# Tuning a nanobody against a PTS subunit IIA

This nanobody covers a mostly helical surface on PTS sugar transporter subunit IIA from Mycoplasmatota. The patch mixes acidic side chains with amides, arginines and a few leucines and isoleucines, and all three of the nanobody's binding loops (CDRs) reach it.

Target: MNKFTWIFLNIITFGILKLVATRKAKRISSQINHELIKSEKLPFDLDQLINILGGLENIQTTQATLNMIKINVVDKTKVNQDQIKSRLKINGIMWASHDLSLVCGDYASSLSEQINQLKNR

Starting nanobody: QVQLVESGGGVVQTGDSLMLSCTVSGHDFSQYHMGWFRQTPRKQREFVAAIGGYTGKTIYGNSVKGRFTVSRDNAKNMVYLRMNSLKPEDTAVYFCAVPGPGGPLSGNPADFDYWGQGTQVTVSS

Here is the predicted structure of the unmutated complex.
Amino acid sequence: MNKFTWIFLNIITFGILKLVATRKAKRISSQINHELIKSEKLPFDLDQLINILGGLENIQTTQATLNMIKINVVDKTKVNQDQIKSRLKINGIMWASHDLSLVCGDYASSLSEQINQLKNR
Amino acid sequence: QVQLVESGGGVVQTGDSLMLSCTVSGHDFSQYHMGWFRQTPRKQREFVAAIGGYTGKTIYGNSVKGRFTVSRDNAKNMVYLRMNSLKPEDTAVYFCAVPGPGGPLSGNPADFDYWGQGTQVTVSS
């Protein structure tokens, strides 16, 4: 095996291994979150939350911890913050630039995953 | 401004099937829950069915569960109500409806701000 072939195989193999490991880790993390946090039920209608946030197209990404969801939005002015409190009963609301953080119950991971599933359709 | 137009009503026989349509204009259709209600002269307005905009989740009134199916075609801005095994007690004016901003997926008519004019369905014995 010549020097070029060895270098080429190492670059491609390393890139493929990193991509596969990243995809596998993301899949396993999502799977574990489902198993560890058994609350798949939301205390509100998912369509209602998405509408209050300005529609599915206004939601770019979501990330969750145990009790919080961080939602990156395109246009902050489309988010009806008063209805987050009054209709969804979520009182912990924080903005950092275009990132909206909501203090949720133990359903935060389920909520994030359900939103991401809708976006991937 | 949201405009709702029902169609597909008519006179049918007991046991027949009928499909109602509702065309929605004025807003991004996929954001809206859609509801079907019916009204008879003798009774209060009754919930029939509702469907979520993004999730497609459906809920049904107890009197129609198993016989009626609500569906939507967001590309055509249409909602459908397929009514099978029709009975004389299904005779009513049928309305489609849309909730106000931030409204829930609900069977409560008070949650709906925009209503169509209605289409008559008459089921003969």

Every structure and every change in binding here is computed, not measured. Residues are numbered sequentially along each chain, without an antibody numbering scheme.

At the start, the binder's CDR1 lies near target N51 and E57, CDR2 covers the target from L46 to L56, and CDR3 reaches target D45, Q48, Q83 and R87. A script picks the mutations, always in the nanobody, and each candidate is compared with the best so far, the working design.

## Candidate 1: G52A

The G52A mutant is predicted to bind less avidly than the starting design. In CDR2, glycine only grazes target D47, while alanine presses against it. Binder T55 gains contact with target L118, but binder H33 loses its hydrogen bond to target D45. Even a methyl group may crowd this spot, and the glycine stays.

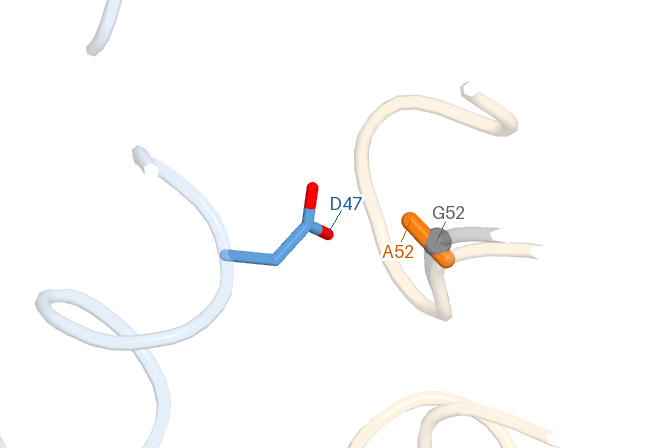
G52A beside target D47, with the old residue in gray, the new one in orange and the target in blue. Here and below, any dashes link polar atoms that lie close in one sampled model; the text goes by what most predictions agree on, which may be fewer bonds.

## Candidate 2: H33I, Y54W, L105A

With H33I, Y54W and L105A, the complex is expected to be less stable. Isoleucine in CDR1 cannot keep histidine's hydrogen bond to target D45. Tryptophan in CDR2 covers tyrosine's patch but drops the bond to the target's L56 backbone. CDR3 loses backbone bonds to target D45, Q48, Q83 and R87, and a new salt bridge from binder D111 to R87 apparently does not compensate. None of the mutations is kept.

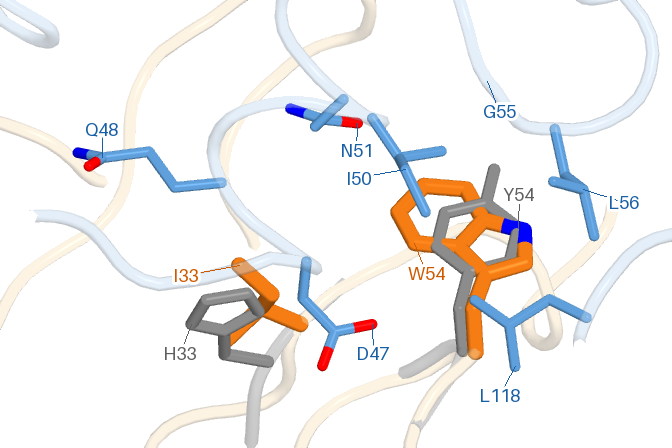
Y54W and H33I with target D47, I50, G55 and L56.

## Candidate 3: G102Y

For the G102Y variant, predicted affinity rises. This CDR3 position keeps its backbone hydrogen bonds to target Q48 and R87, and the new ring settles against target N51, I52, N80, Q83 and R87. Burying surface that glycine cannot reach probably outweighs the lost bond from binder P101 to Q83. This becomes the working design.

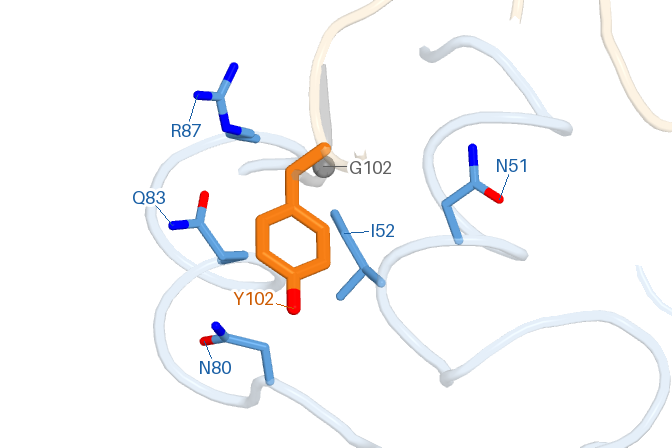
G102Y among target N51, I52, N80, Q83 and R87.

## Candidate 4: Q31S

Q31S leaves predicted binding about where it was. The CDR1 glutamine makes a backbone hydrogen bond to target N51, whereas serine merely brushes that residue. The bond seems to contribute little, and the working design keeps Q31.

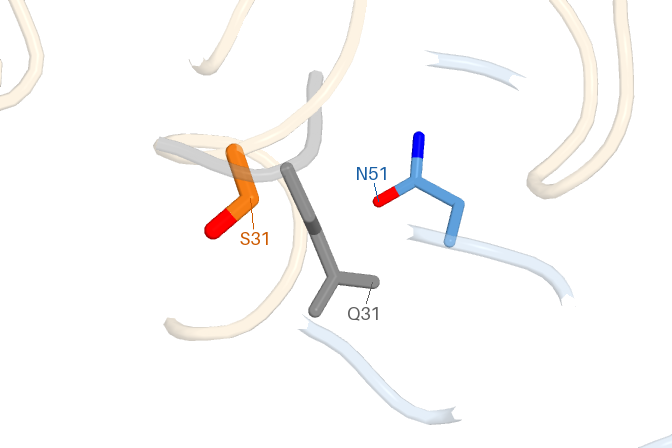
Q31S next to target N51.

## Candidate 5: D28I, T55N, Y102W

D28I, T55N and Y102W together are computed to be strongly unfavorable for binding. CDR1 position 28 has no lasting contact either way. In CDR2, asparagine gives up threonine's side-chain hydrogen bond to target D47 and its packing on target L46 and D47. Tryptophan covers the same residues as Y102 but loses the backbone bond to target R87. Despite new bonds from binder S30 and G53, the set is dropped, with the threonine's lost grip a plausible cause.

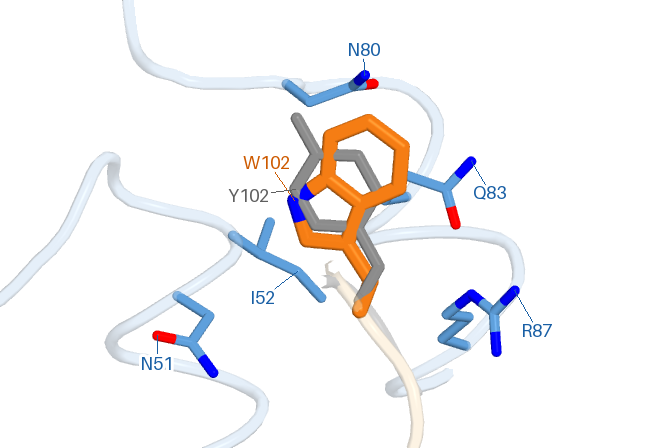
Y102W among target N51, I52, N80, Q83 and R87.

## Candidate 6: D28N, G103L, P104A

For D28N, G103L and P104A, the computed verdict is favorable. In CDR3, alanine rests on target D45, which proline only skimmed. Leucine hardly meets the target, and binder Y102 loses its backbone bond to target R87.

N28 makes no lasting contact, though it removes a negative charge that started out near target E57. Less repulsion or a better loop shape could explain the gain, but the effects cannot be separated. All three carry forward.

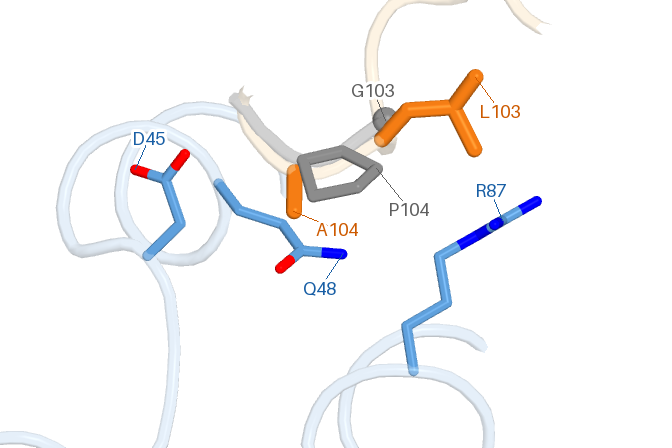
P104A and G103L near target D45, Q48 and R87.

## Candidate 7: Y32L, H33S, S106N

The Y32L, H33S, S106N mutant is predicted to bind more avidly than the working design. Positions 32 in CDR1 and 106 in CDR3 stay off the target, and serine withdraws from histidine's packing on target D47. Binder Q31 trades its backbone bond to target N51 for a hydrogen bond to target E57, while binder A104 eases away from D45. These contacts do not clearly explain the improvement. All three mutations join the working design.

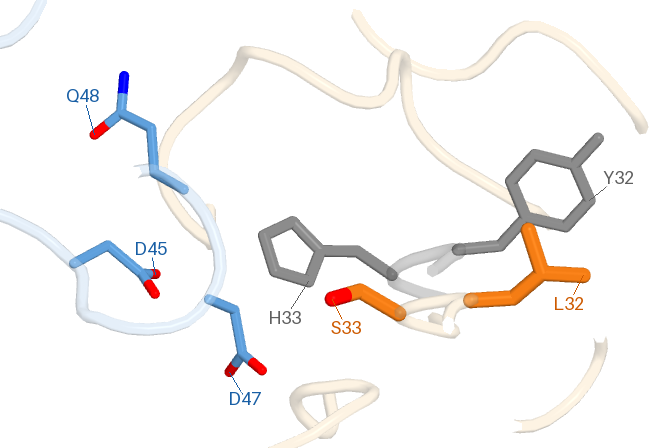
H33S and Y32L with target D45, D47 and Q48.

## Candidate 8: G52E, T55H, A104E

If the binder acquires G52E, T55H and A104E, the modelled complex becomes far less stable. No reliable binding arrangement emerges, so the new contacts are unknown. The glutamates replace small residues near the target's acidic D47 and D45, inviting repulsion and crowding, and histidine removes the threonine that held D47. The set is discarded.

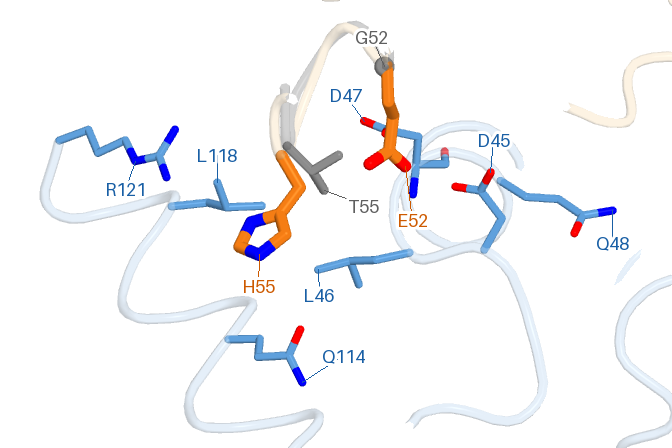
T55H and G52E laid onto the earlier design's pose, near target D45, L46, D47 and L118.

## Candidate 9: L105F

For the L105F variant, predicted affinity falls. This CDR3 residue keeps its backbone bond to target D45 and adds ring contacts with target D45 and D47. Binder G53 gains a backbone bond to D47, while binder P101 loses one to target N51. Carboxylates are poor partners for a hydrophobic ring, which may be why more contact does not help. Leucine stays.

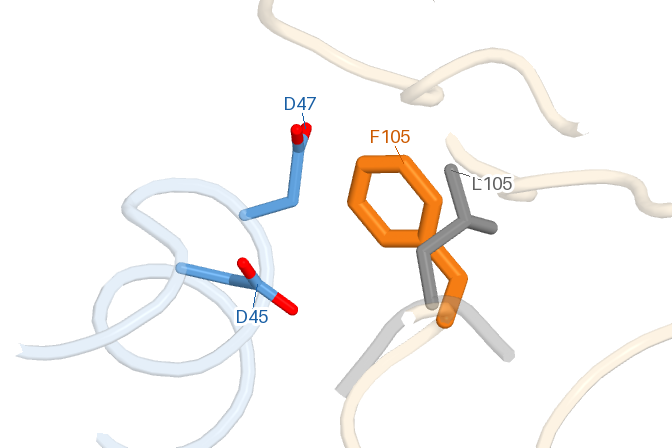
L105F beside target D45 and D47.

## Candidate 10: G53T, Y54N, L103I

G53T, Y54N and L103I sharply impair predicted binding. Both new CDR2 residues hydrogen-bond to target D47, and N54 also bonds to target R121. However, asparagine loses tyrosine's packing on target G55 and L56 and its bond to the L56 backbone. Position 103 remains marginal. Exposed polar bonds compete with water and may be poor payment for a well-seated ring. Nothing carries forward.

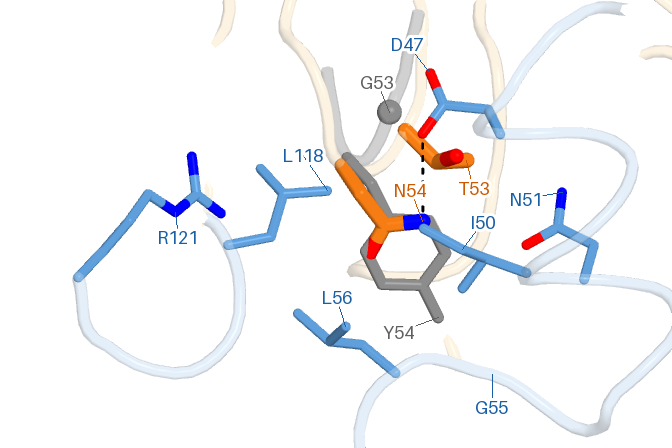
Y54N and G53T with target D47, I50, G55, L56 and R121.

## Candidate 11: Y102G, L103G, A104P

Y102G, L103G and A104P, which restore the original CDR3 residues at these positions, are predicted to be unfavorable. Backbone bonds to target Q83 and R87 return, and proline leans on target Q48. But the ring's packing disappears, as do the bonds from binder Q31 to target E57 and binder P101 to target N51. The result fits the value of tyrosine in candidate 3, and the working design stands.

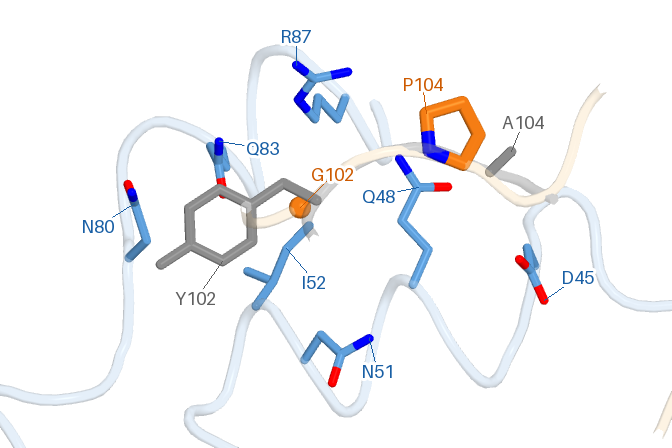
Y102G and A104P with target D45, Q48, N51, I52, N80, Q83 and R87.

## Candidate 12: Y54L, Y102N, L105I

The computed effect of Y54L, Y102N and L105I is very unfavorable. L54 still touches target I50 and gains a backbone bond to target R121, but lets go of target G55 and L56. N102 adds hydrogen bonds to target Q83 and R87 while losing target N80. I105 preserves the bond to target D45. Shrinking both tyrosines is the likely cost, though the shares are unknown, and the set is rejected.

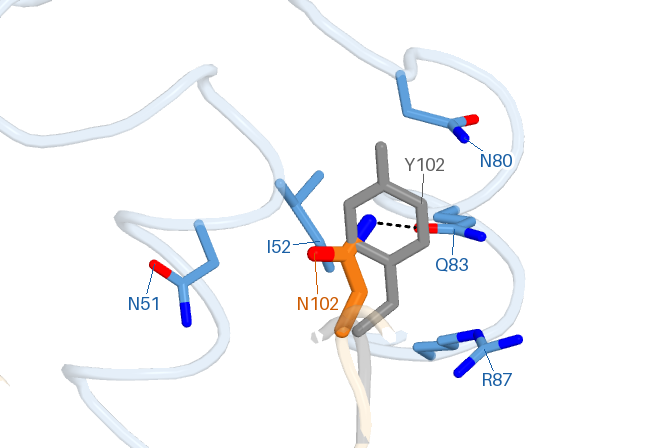
Y102N among target N51, I52, N80, Q83 and R87.

## Candidate 13: Q31L, Y54P, Y102H

The Q31L, Y54P, Y102H mutant is expected to bind much less avidly. L31 swaps the bond to target E57 for packing on target G55 and L56. P54 leaves those two residues and, lacking a backbone NH, loses the hydrogen bond to target D47. H102 retains tyrosine's contacts and adds a bond to target Q83, and binder K57 forms a salt bridge with target D45. Proline is the leading suspect, but none of the three is kept.

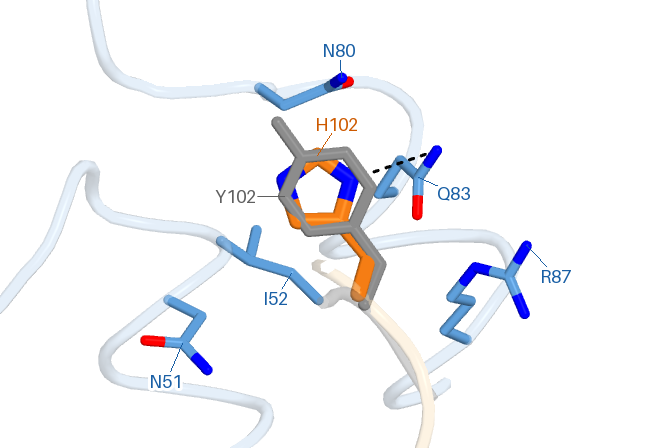
Y102H among target N51, I52, N80, Q83 and R87.

## Candidate 14: S33K, Y102D, A104R

With S33K, Y102D and A104R, the predicted complex is far less stable. The nanobody shifts on the target. K33 forms a salt bridge with target D45, but R104 only grazes the like-charged target R87, and D102 holds none of tyrosine's contacts. The new charge pair seems unable to replace that packing, so the working design is unchanged.

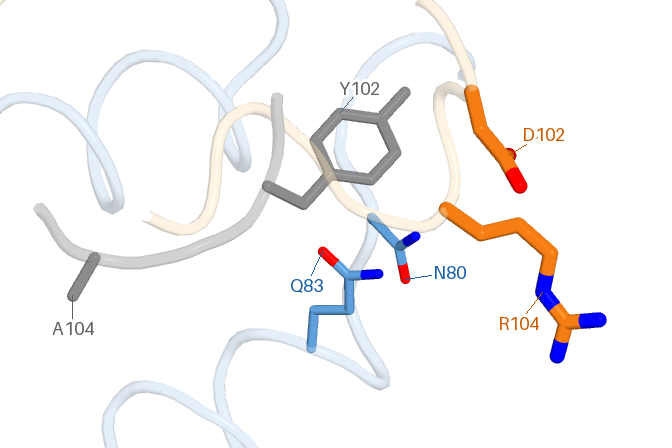
Y102D and A104R near target N80 and Q83, with the old binder laid onto the new pose.

## Candidate 15: Y102E

For the Y102E variant, predicted affinity drops. Glutamate keeps the backbone bond to target Q48, lies along target Q83 and forms a salt bridge with target R87. It loses tyrosine's packing on target N51, I52 and N80. This single mutation suggests that filling the site matters more than pairing with its charge. Tyrosine stays.

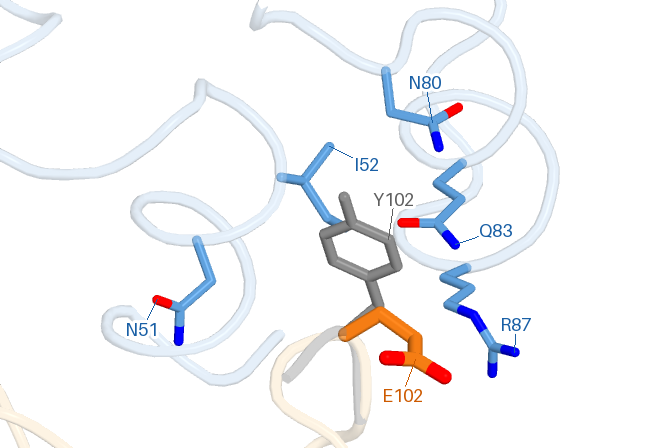
Y102E among target N51, I52, N80, Q83 and R87.

## What this target wants

The best design is candidate 7, which carries D28N, Y32L, H33S, G102Y, G103L, P104A and S106N. It is predicted to bind far better than the start, with a confidently modelled interface.

Final nanobody: QVQLVESGGGVVQTGDSLMLSCTVSGHNFSQLSMGWFRQTPRKQREFVAAIGGYTGKTIYGNSVKGRFTVSRDNAKNMVYLRMNSLKPEDTAVYFCAVPGPYLALNGNPADFDYWGQGTQVTVSS

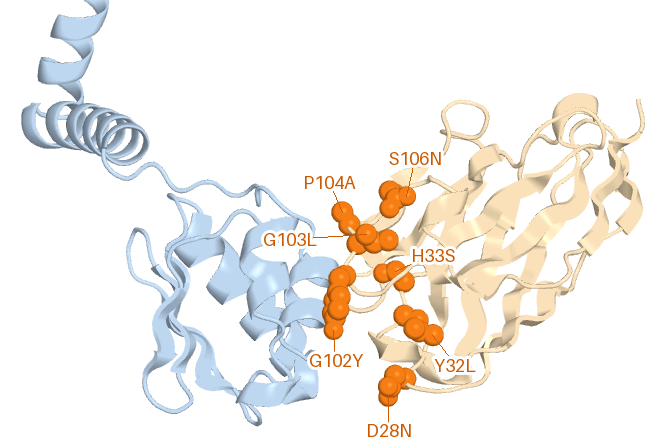
The final complex, with the target in pale blue, the binder in pale orange and side chains that differ from the start as orange spheres.

The predictions favor tyrosine at binder position 102, packed against target N51, I52, N80 and Q83. This is the best-supported preference, since tyrosine beats both glycine and glutamate in single mutations.

They also favor binder Y54, whose ring covers target I50, G55 and L56 and whose hydroxyl can reach the L56 backbone. Next door, binder T55 offers a compact side chain that packs on target L46 and hydrogen-bonds to D47. Every replacement at these two positions lowers predicted binding, though always alongside other mutations.

Backbone bonds from binder P101 to target N51 and binder L105 to target D45 support the interface. Binder Q31 bonds to target E57, although serine did about as well in an earlier design.

The predictions argue against enlarging binder G52, placing phenylalanine at 105, or trading either tyrosine's packing for hydrogen bonds or salt bridges. More tentatively, they also discourage acidic side chains near target D45 and D47.